Ranking minibinder variants against RNA polymerase subunit sigma

The target is RNA polymerase subunit sigma from Cytophagales: MSGCVGYQVSQLIQEILKGDRRAQGRFYDEFSPLVMGICMRYMKSHEAASDVFQEAFIKIFNNLGQVKNMQAVAGWIKKITVNTALDHLRVIRYDHDVGSEGNELSDQFYSDLIDKLSTEVILQAVNNLAEGYRVIFNMSVIDGFSHKEIANELGISESTSRSQLTHARHVLKRYLNELGITRYEQVI

The starting minibinder is: MSDEEYYKILYSIFLLVAKRLIKKDPSFRKIVEDIKEELSKKRGKDAIKLVKKAIIYLFNELLK

Modelled complex:
């Protein structure tokens, strides 16, 4: 009686926990695009994204022993990375000003975006949303957090989370439609 | 940053948006697989251009 079990992330994690540096490198290479992609969506600057990226991986490696469901490792990494980004954003808010939130994209942002007409514009459009709208959009639409989870993490009401998301979606929807890639045939 | 590193980041974003869109509307699974097939045929800057257009398209569908 023998089962054949293919190589899996669970075996990679066990090797890392035993101190295998090659396994650490493989894990890092496998998940770096996911982690950096999150950092770039939440943070306004590449420097801040890089700081969160490094901090997130330190936390990931320090806490690998707590992973209980190997089928959910990517989700676990996502949660650590998002929470690390949110912690970083809370520190920045204390350093600048309390309660200042942009609610909509500015006319200057639209002008800058038109001048840069490129497909990189979608990442910039998300990054140029007011911080509150950017965070809620990423958490809800892209990363799949419930409004209850968002409310708990951000210290806002569920009603506020829903209304801010609705507004952010309308702004981005209008803008993305104006870029003109709305049908599959335009991709290929 | 190299084109390869940039592509990998863009591809990870593409996969995340695609996953959300397919959860919302499973009929997009075939469209996403077709895009993956076309991406496998492209290299360098051509692959970057295609994946960027794919991201914009999928976001437009996701926000409908």
């Amino acid at each position: 009686m023998s089962g054949c079990v293919g190589y899996q992330v669970s075996q990679l994690i066990q090797e890392i926990l035993k101190g295998d540096r090659r396994a650490q490198g493989r894990f890092y290479d496998e998940f770096s695009p996911l982690v950096m992609g999150i950092c770039m969506r939440y943070m306004k600057s590449h420097e801040a994204a890089s700081d969160v990226f490094q901090e997130a991986f330190i936390k990931i490696f320090n806490n690998l022993g707590q992973v209980k469901n190997m089928q959910a490792v990517a989700g676990w990494i996502k949660k650590i990375t998002v929470n690390t980004a949110l912690d970083h954003l809370r520190v920045i808010r204390y350093d600048h000003d309390v309660g200042s939130e942009g609610n909509e994209l500015s006319d200057q942002f639209y002008s800058d975006l038109i001048d840069k007409l490129s497909t990189e514009v979608i990442l910039q459009a998300v990054n140029n949303l007011a911080e509150g709208y950017r965070v809620i959009f990423n958490m809800s639409v892209i990363d799949g957090f419930s409004h209850k989870e968002i409310a708990n993490e951000l210290g806002i009401s569920e009603s506020t989370s829903r209304s801010q998301l609705t507004h952010a979606r309308h702004v981005l929807k209008r803008y993305l439609n104006e870029l003109g890639i709305t049908r599959y045939e335009q991709v290929i | 940053m190299s084109d390869e590193e940039y592509y990998k980041i863009l591809y990870s974003i593409f996969l995340l948006v695609a996953k959300r869109l397919i959860k919302k509307d499973p009929s997009f699974r075939k469209i996403v697989e077709d895009i993956k097939e076309e991406l496998s045929k492209k290299r360098g800057k051509d692959a970057i251009k295609l994946v960027k257009k794919a991201i914009i398209y999928l976001f437009n569908e996701l926000l409908k």

All structures and outcomes here are computed predictions, and none has been measured in an experiment.

What does K53Y do, putting an aromatic ring in place of a lysine in the binder's third helix? The starting design, our first reference, has no reliable modelled position on the target, so Lys53 has no assignable partners. The score is essentially unchanged, and the reference stays. The tyrosine variant cannot be placed reliably either.

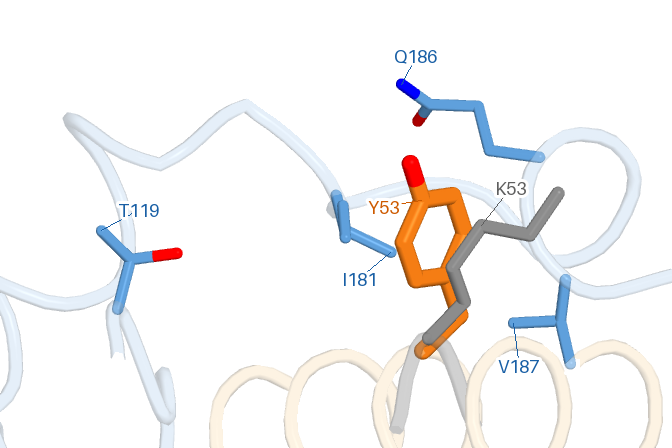
K53Y, with the old side chain in gray, the new one in orange, and target residues Ile181, Gln186 and Val187 in blue. Throughout, dashed lines are the polar contacts of just the one model drawn; only those that persist from model to model count as bonds in the text.

What if L63A trims the leucine near the end of that helix, whose contacts are also unknown? The variant underperforms in silico and is set aside. Its placement remains uncertain, so we can only suspect that the lost hydrophobic bulk matters.

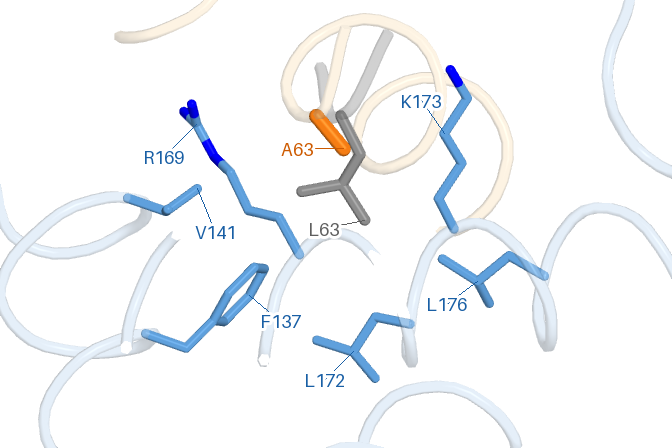
L63A with target residues Phe137, Arg169, Leu172 and Lys173.

How does the first helix respond to Y6L, which exchanges a tyrosine with undetermined partners for a smaller, aliphatic residue? Predicted binding stays about the same, and the tyrosine is retained. No trustworthy complex emerges to explain why.

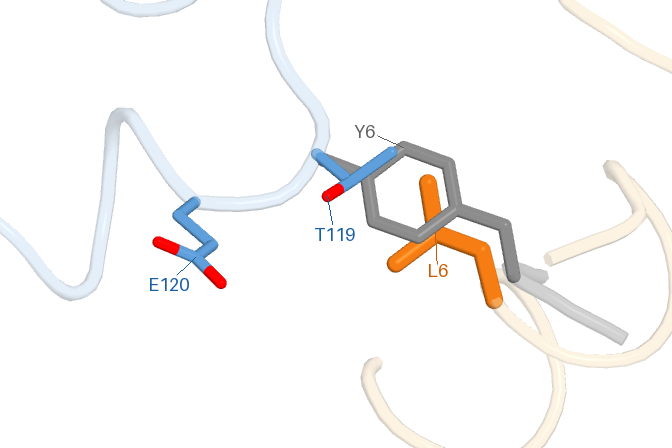
Y6L with target residues Thr119 and Glu120.

Does the charge on the binder's terminal side chain matter? K64Q neutralizes this loop lysine, whose contacts cannot be assigned. The variant ranks about level with the reference, which stands. How it would sit on the target is still unresolved.

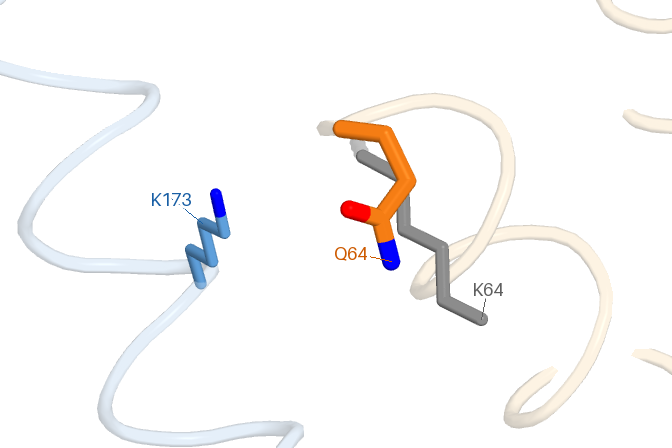
K64Q with target residue Lys173.

What about L63D, which puts an acid in place of the unplaced third-helix leucine? It is inferior by the score and is dropped. Again there are no dependable contacts, but the alanine and aspartate results together suggest that this position prefers a sizeable nonpolar side chain.

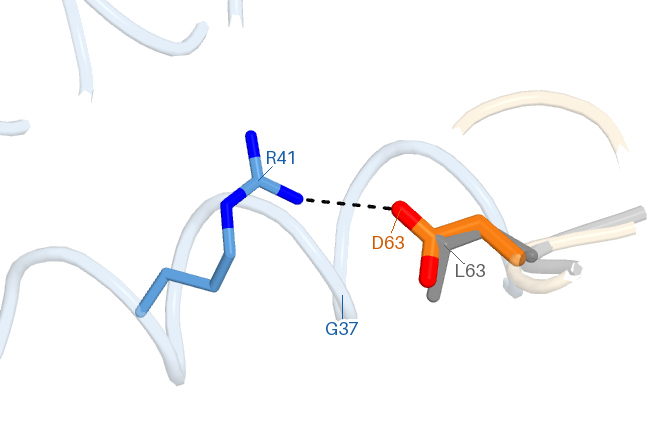
L63D, with the old binder laid onto the new pose, and target residues Gly37 and Arg41.

And if K8I replaces a charge in the first helix with a branched hydrocarbon? Lys8 has no established partners in the reference. The mutation is predicted to weaken binding, so lysine stays. The modelled complex is too uncertain to supply a reason.

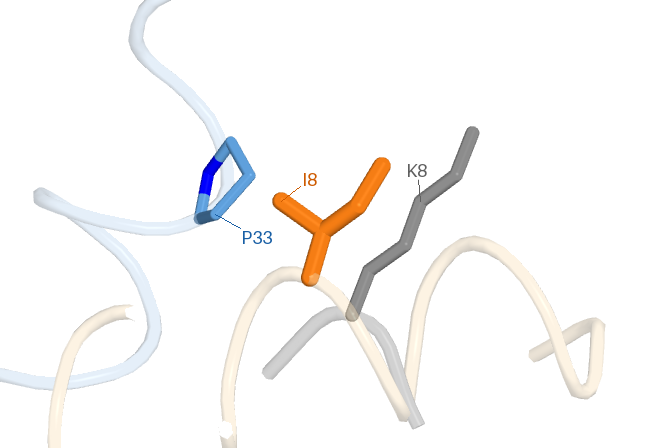
K8I with target residue Pro33.

What happens when F59L swaps a third-helix phenylalanine, likewise without defined contacts, for leucine? The modelled interaction gets far stronger, and this variant becomes the reference. The binder now takes up a well-defined position, with Leu59 resting against the target's helical Leu176. A plausible reading is that leucine fits a hydrophobic space where the larger, rigid ring keeps the helix from settling.

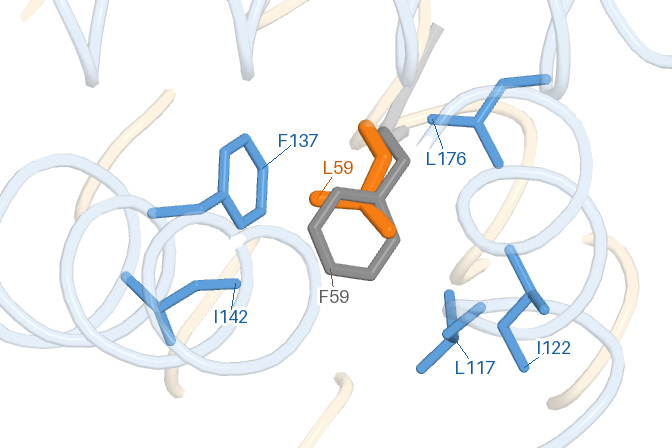
F59L with target residues Ile122, Phe137 and Leu176.

How does I9Y fare, enlarging a first-helix isoleucine that lies against the target's Met36 and Met40? It underperforms by a wide margin in silico and is not kept. Tyr9 touches Met40 and hydrogen-bonds to its backbone, but the Met36 contact goes, and the binder's Lys8 and Ser12 both lose hold of target Pro33. The ring probably pushes this stretch of helix out of place, at a cost that a new hydrogen bond cannot repay.

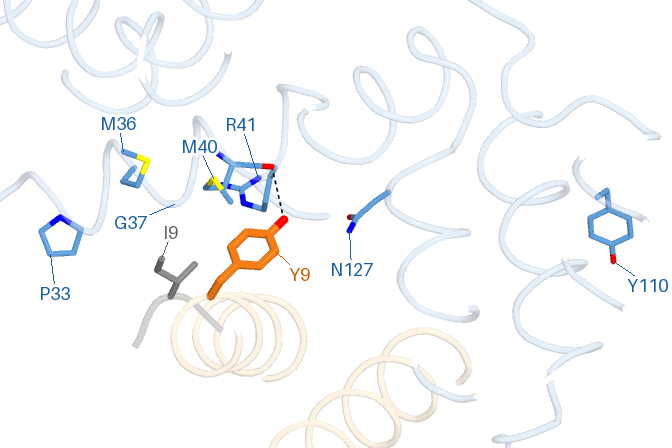
I9Y with target residues Pro33, Met36 and Met40.

What does N60W do in the third helix? Asn60 hydrogen-bonds to the target backbone at Leu176, Asn177 and Ile181, and also leans on Leu176. The score hardly moves, and the reference holds. Trp60 gives up those bonds and lies against target Asn177 and Thr182, so in this setting its broad surface may roughly offset the polar contacts lost.

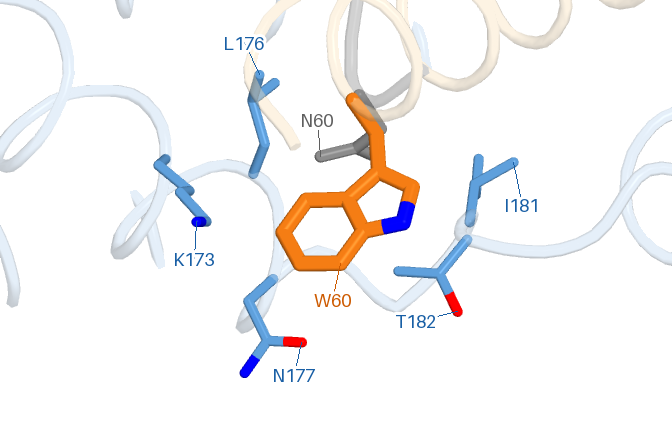
N60W with target residues Leu176, Asn177, Ile181 and Thr182.

What of V17Y, at a first-helix valine that makes no consistent contact with the target? The mutation is predicted to weaken binding greatly, and valine stays. The binder can no longer be placed with confidence. Contacts offer no explanation, though a bulky ring might crowd either the target or the binder's own helices.

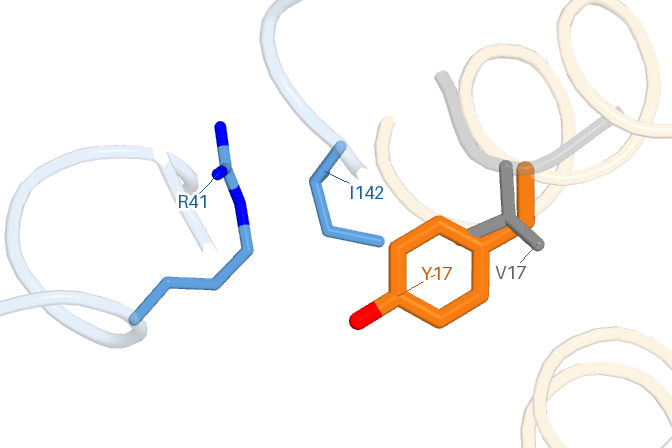
V17Y with target residues Arg41 and Ile142.

How does K64Q behave in the present reference, where the terminal lysine just grazes the target's Arg169 and Lys173? It is neither superior nor inferior by the score, and is not adopted. Gln64 only brushes Lys173, and the hydrogen bond from binder Ser12 to the backbone of target Pro33 disappears. Neither that bond nor the lysine's charge seems decisive.

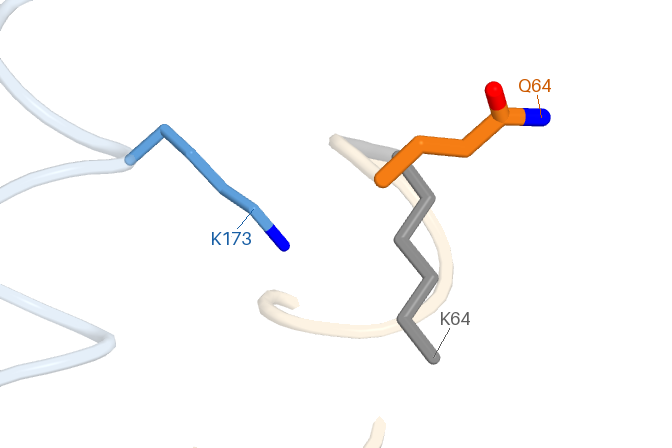
K64Q with the target's Lys173.

What follows if K53R keeps a positive charge but changes its shape? From the third helix, Lys53 lies along the target's Ile181 and Val187 and hydrogen-bonds to the backbone of Gln186 and Val187. The modelled interaction is about as strong as before, so the reference is unchanged. Arg53 reproduces these contacts, although the binder's Ser12 loses its hydrogen bond. Either long side chain with a hydrogen-donating tip appears to serve.

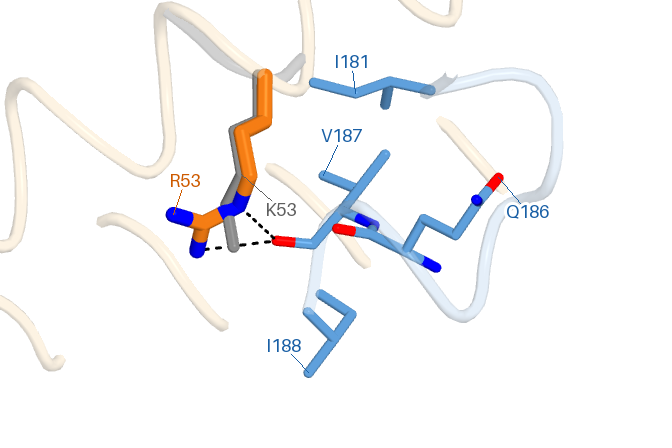
K53R with target residues Ile181, Gln186 and Val187.

What does I9V do by taking a carbon from the first-helix isoleucine that meets target Met36 and Met40? The variant outperforms the reference in silico and replaces it. Val9 nestles among the target's Pro33, Met36 and Leu117, while the binder's Met1 gains contact with target Asp112, Leu113 and Lys116. Taken with the tyrosine trial, this suggests that a compact side chain lets the start of the helix seat more closely.

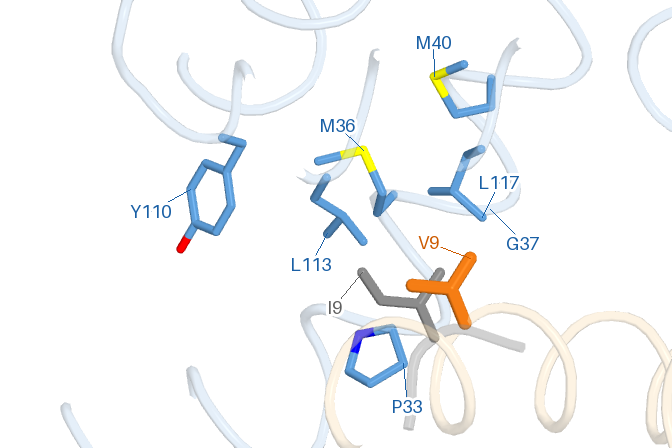
I9V with target residues Pro33, Met36, Met40 and Leu117.

What if K64E reverses the charge of the terminal lysine, which still skims the target's Arg169 and Lys173? The modelled interaction gets weaker, and lysine is kept. Glu64 does form a salt bridge with Lys173, but at the other end of the binder Met1 loses its contacts with target Asp112, Leu113 and Lys116. Exposed ion pairs often contribute little because water competes for them, and this one may not make up for the lost packing.

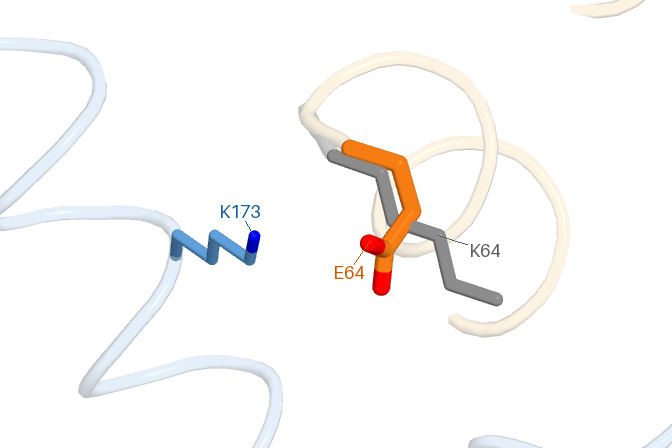
K64E with target residue Lys173.

How does Y57F fare, removing the hydroxyl from a third-helix tyrosine that rests on target Thr182, Arg183, Tyr184 and Val187? It is inferior by the score and goes no further. Phe57 keeps the same partners, so local contacts do not explain the result. Farther away, binder Val9 loses its contact with target Pro33, and binder Ser12 its hydrogen bond there, which may reflect a small shift of the whole binder.

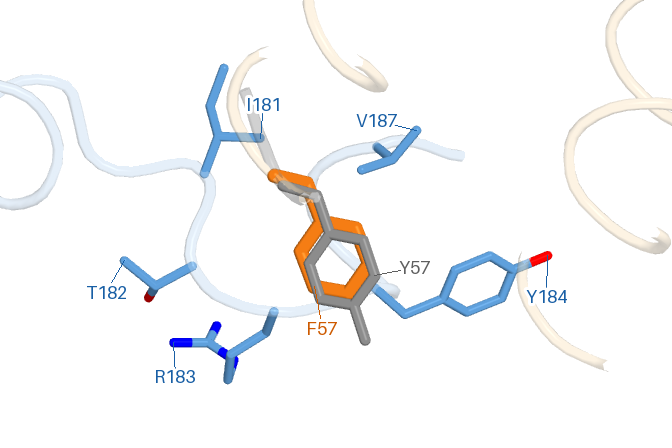
Y57F with target residues Thr182, Arg183, Tyr184 and Val187.

What does N60W do now that the binder carries Val9? Asn60 still touches target Leu176 and bonds to the backbone of Leu176, Asn177 and Ile181. This time the mutation is predicted to weaken binding, and asparagine remains. Trp60 lies against target Lys173, Asn177 and Thr182 without those bonds, and the binder's Met1 contacts vanish. The earlier reference lacked those Met1 contacts, which may be why the same exchange costs more here.

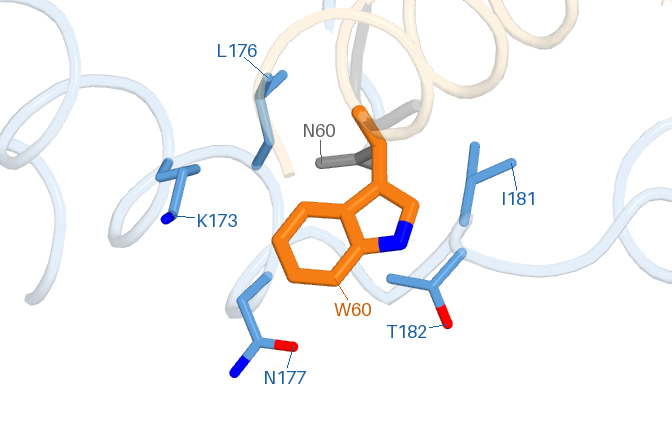
N60W with target residues Lys173, Asn177, Ile181 and Thr182.

What comes of R20Q, which shortens and neutralizes a first-helix side chain? Arg20 hydrogen-bonds to the target backbone at Ser140 and Val141 and lies against Ile142 and Gly144. The variant is superior by the score and becomes the reference. Gln20 keeps only the Ile142 contact, and the binder's Val17 now reaches Ile142 too. Closer hydrophobic packing, perhaps with less cost for drawing a charge out of water, seems to outweigh the lost bonds.

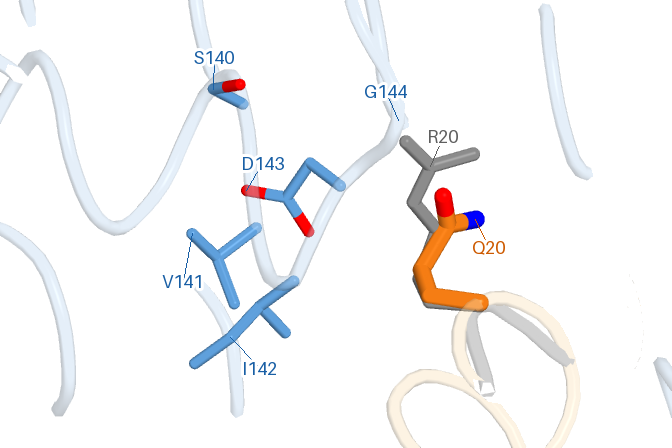
R20Q with target residues Ser140, Val141, Ile142 and Gly144.

And what if Y57W enlarges the third-helix ring that sits against target Thr182, Arg183, Tyr184 and Val187? Predicted binding is much the same, so tyrosine stays. Trp57 retains these partners and adds Ile181. Tyrosine and tryptophan are both larger than phenylalanine and both carry a polar group, and either feature might account for their ranking above it.

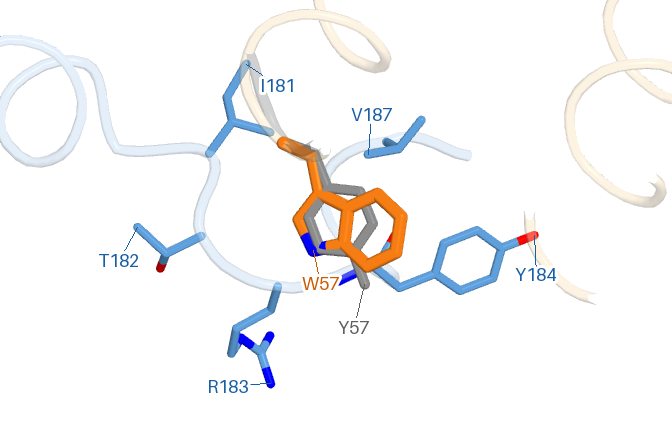
Y57W with target residues Ile181, Thr182, Arg183, Tyr184 and Val187.

The best design of the series carries F59L, I9V and R20Q. It far outperforms the start in silico and has a confidently predicted interface. Its sequence is: MSDEEYYKVLYSIFLLVAKQLIKKDPSFRKIVEDIKEELSKKRGKDAIKLVKKAIIYLLNELLK

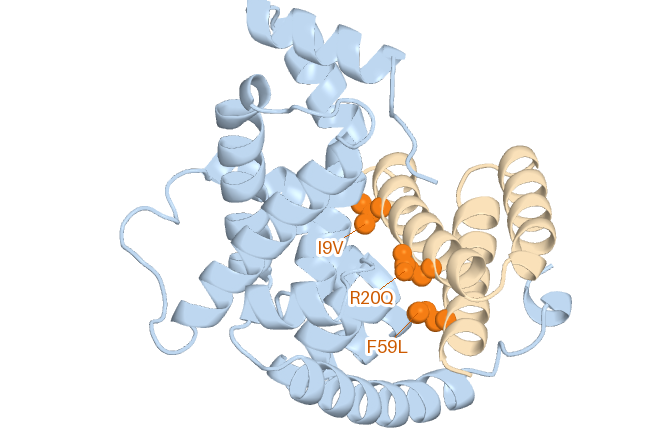
The whole final complex, with the target in pale blue, the binder in pale orange, and the side chains changed by F59L, I9V and R20Q as orange spheres.

What, then, does this target want from a binder? The predictions favor a largely hydrophobic interface carried by the binder's first and third helices. In the third, they favor leucine over phenylalanine at position 59, against target Ile122 and Leu176, and leucine at 63, against target Phe137, Arg169, Leu172 and Lys173. Asparagine suits 60, where it bonds to the target backbone. Lysine or arginine at 53 and tyrosine or tryptophan at 57 cover the target's stretch from Ile181 to Val187.

In the first helix, the predictions favor a compact valine at 9, beside target Pro33, Met36 and Leu117, with valine at 17 and neutral glutamine at 20 sharing target Ile142. Modelled salt bridges join binder Asp3 to target Lys116 and binder Lys52 to target Glu120, though no trial tests them. The predictions argue most strongly against tyrosine at 9 or 17. They also disfavor isoleucine at 8, phenylalanine at 57, alanine or aspartate at 63, glutamate at 64 and, once the binder has Val9, tryptophan at 60. An added hydrogen bond or salt bridge appears to be a poor bargain when packing is lost elsewhere.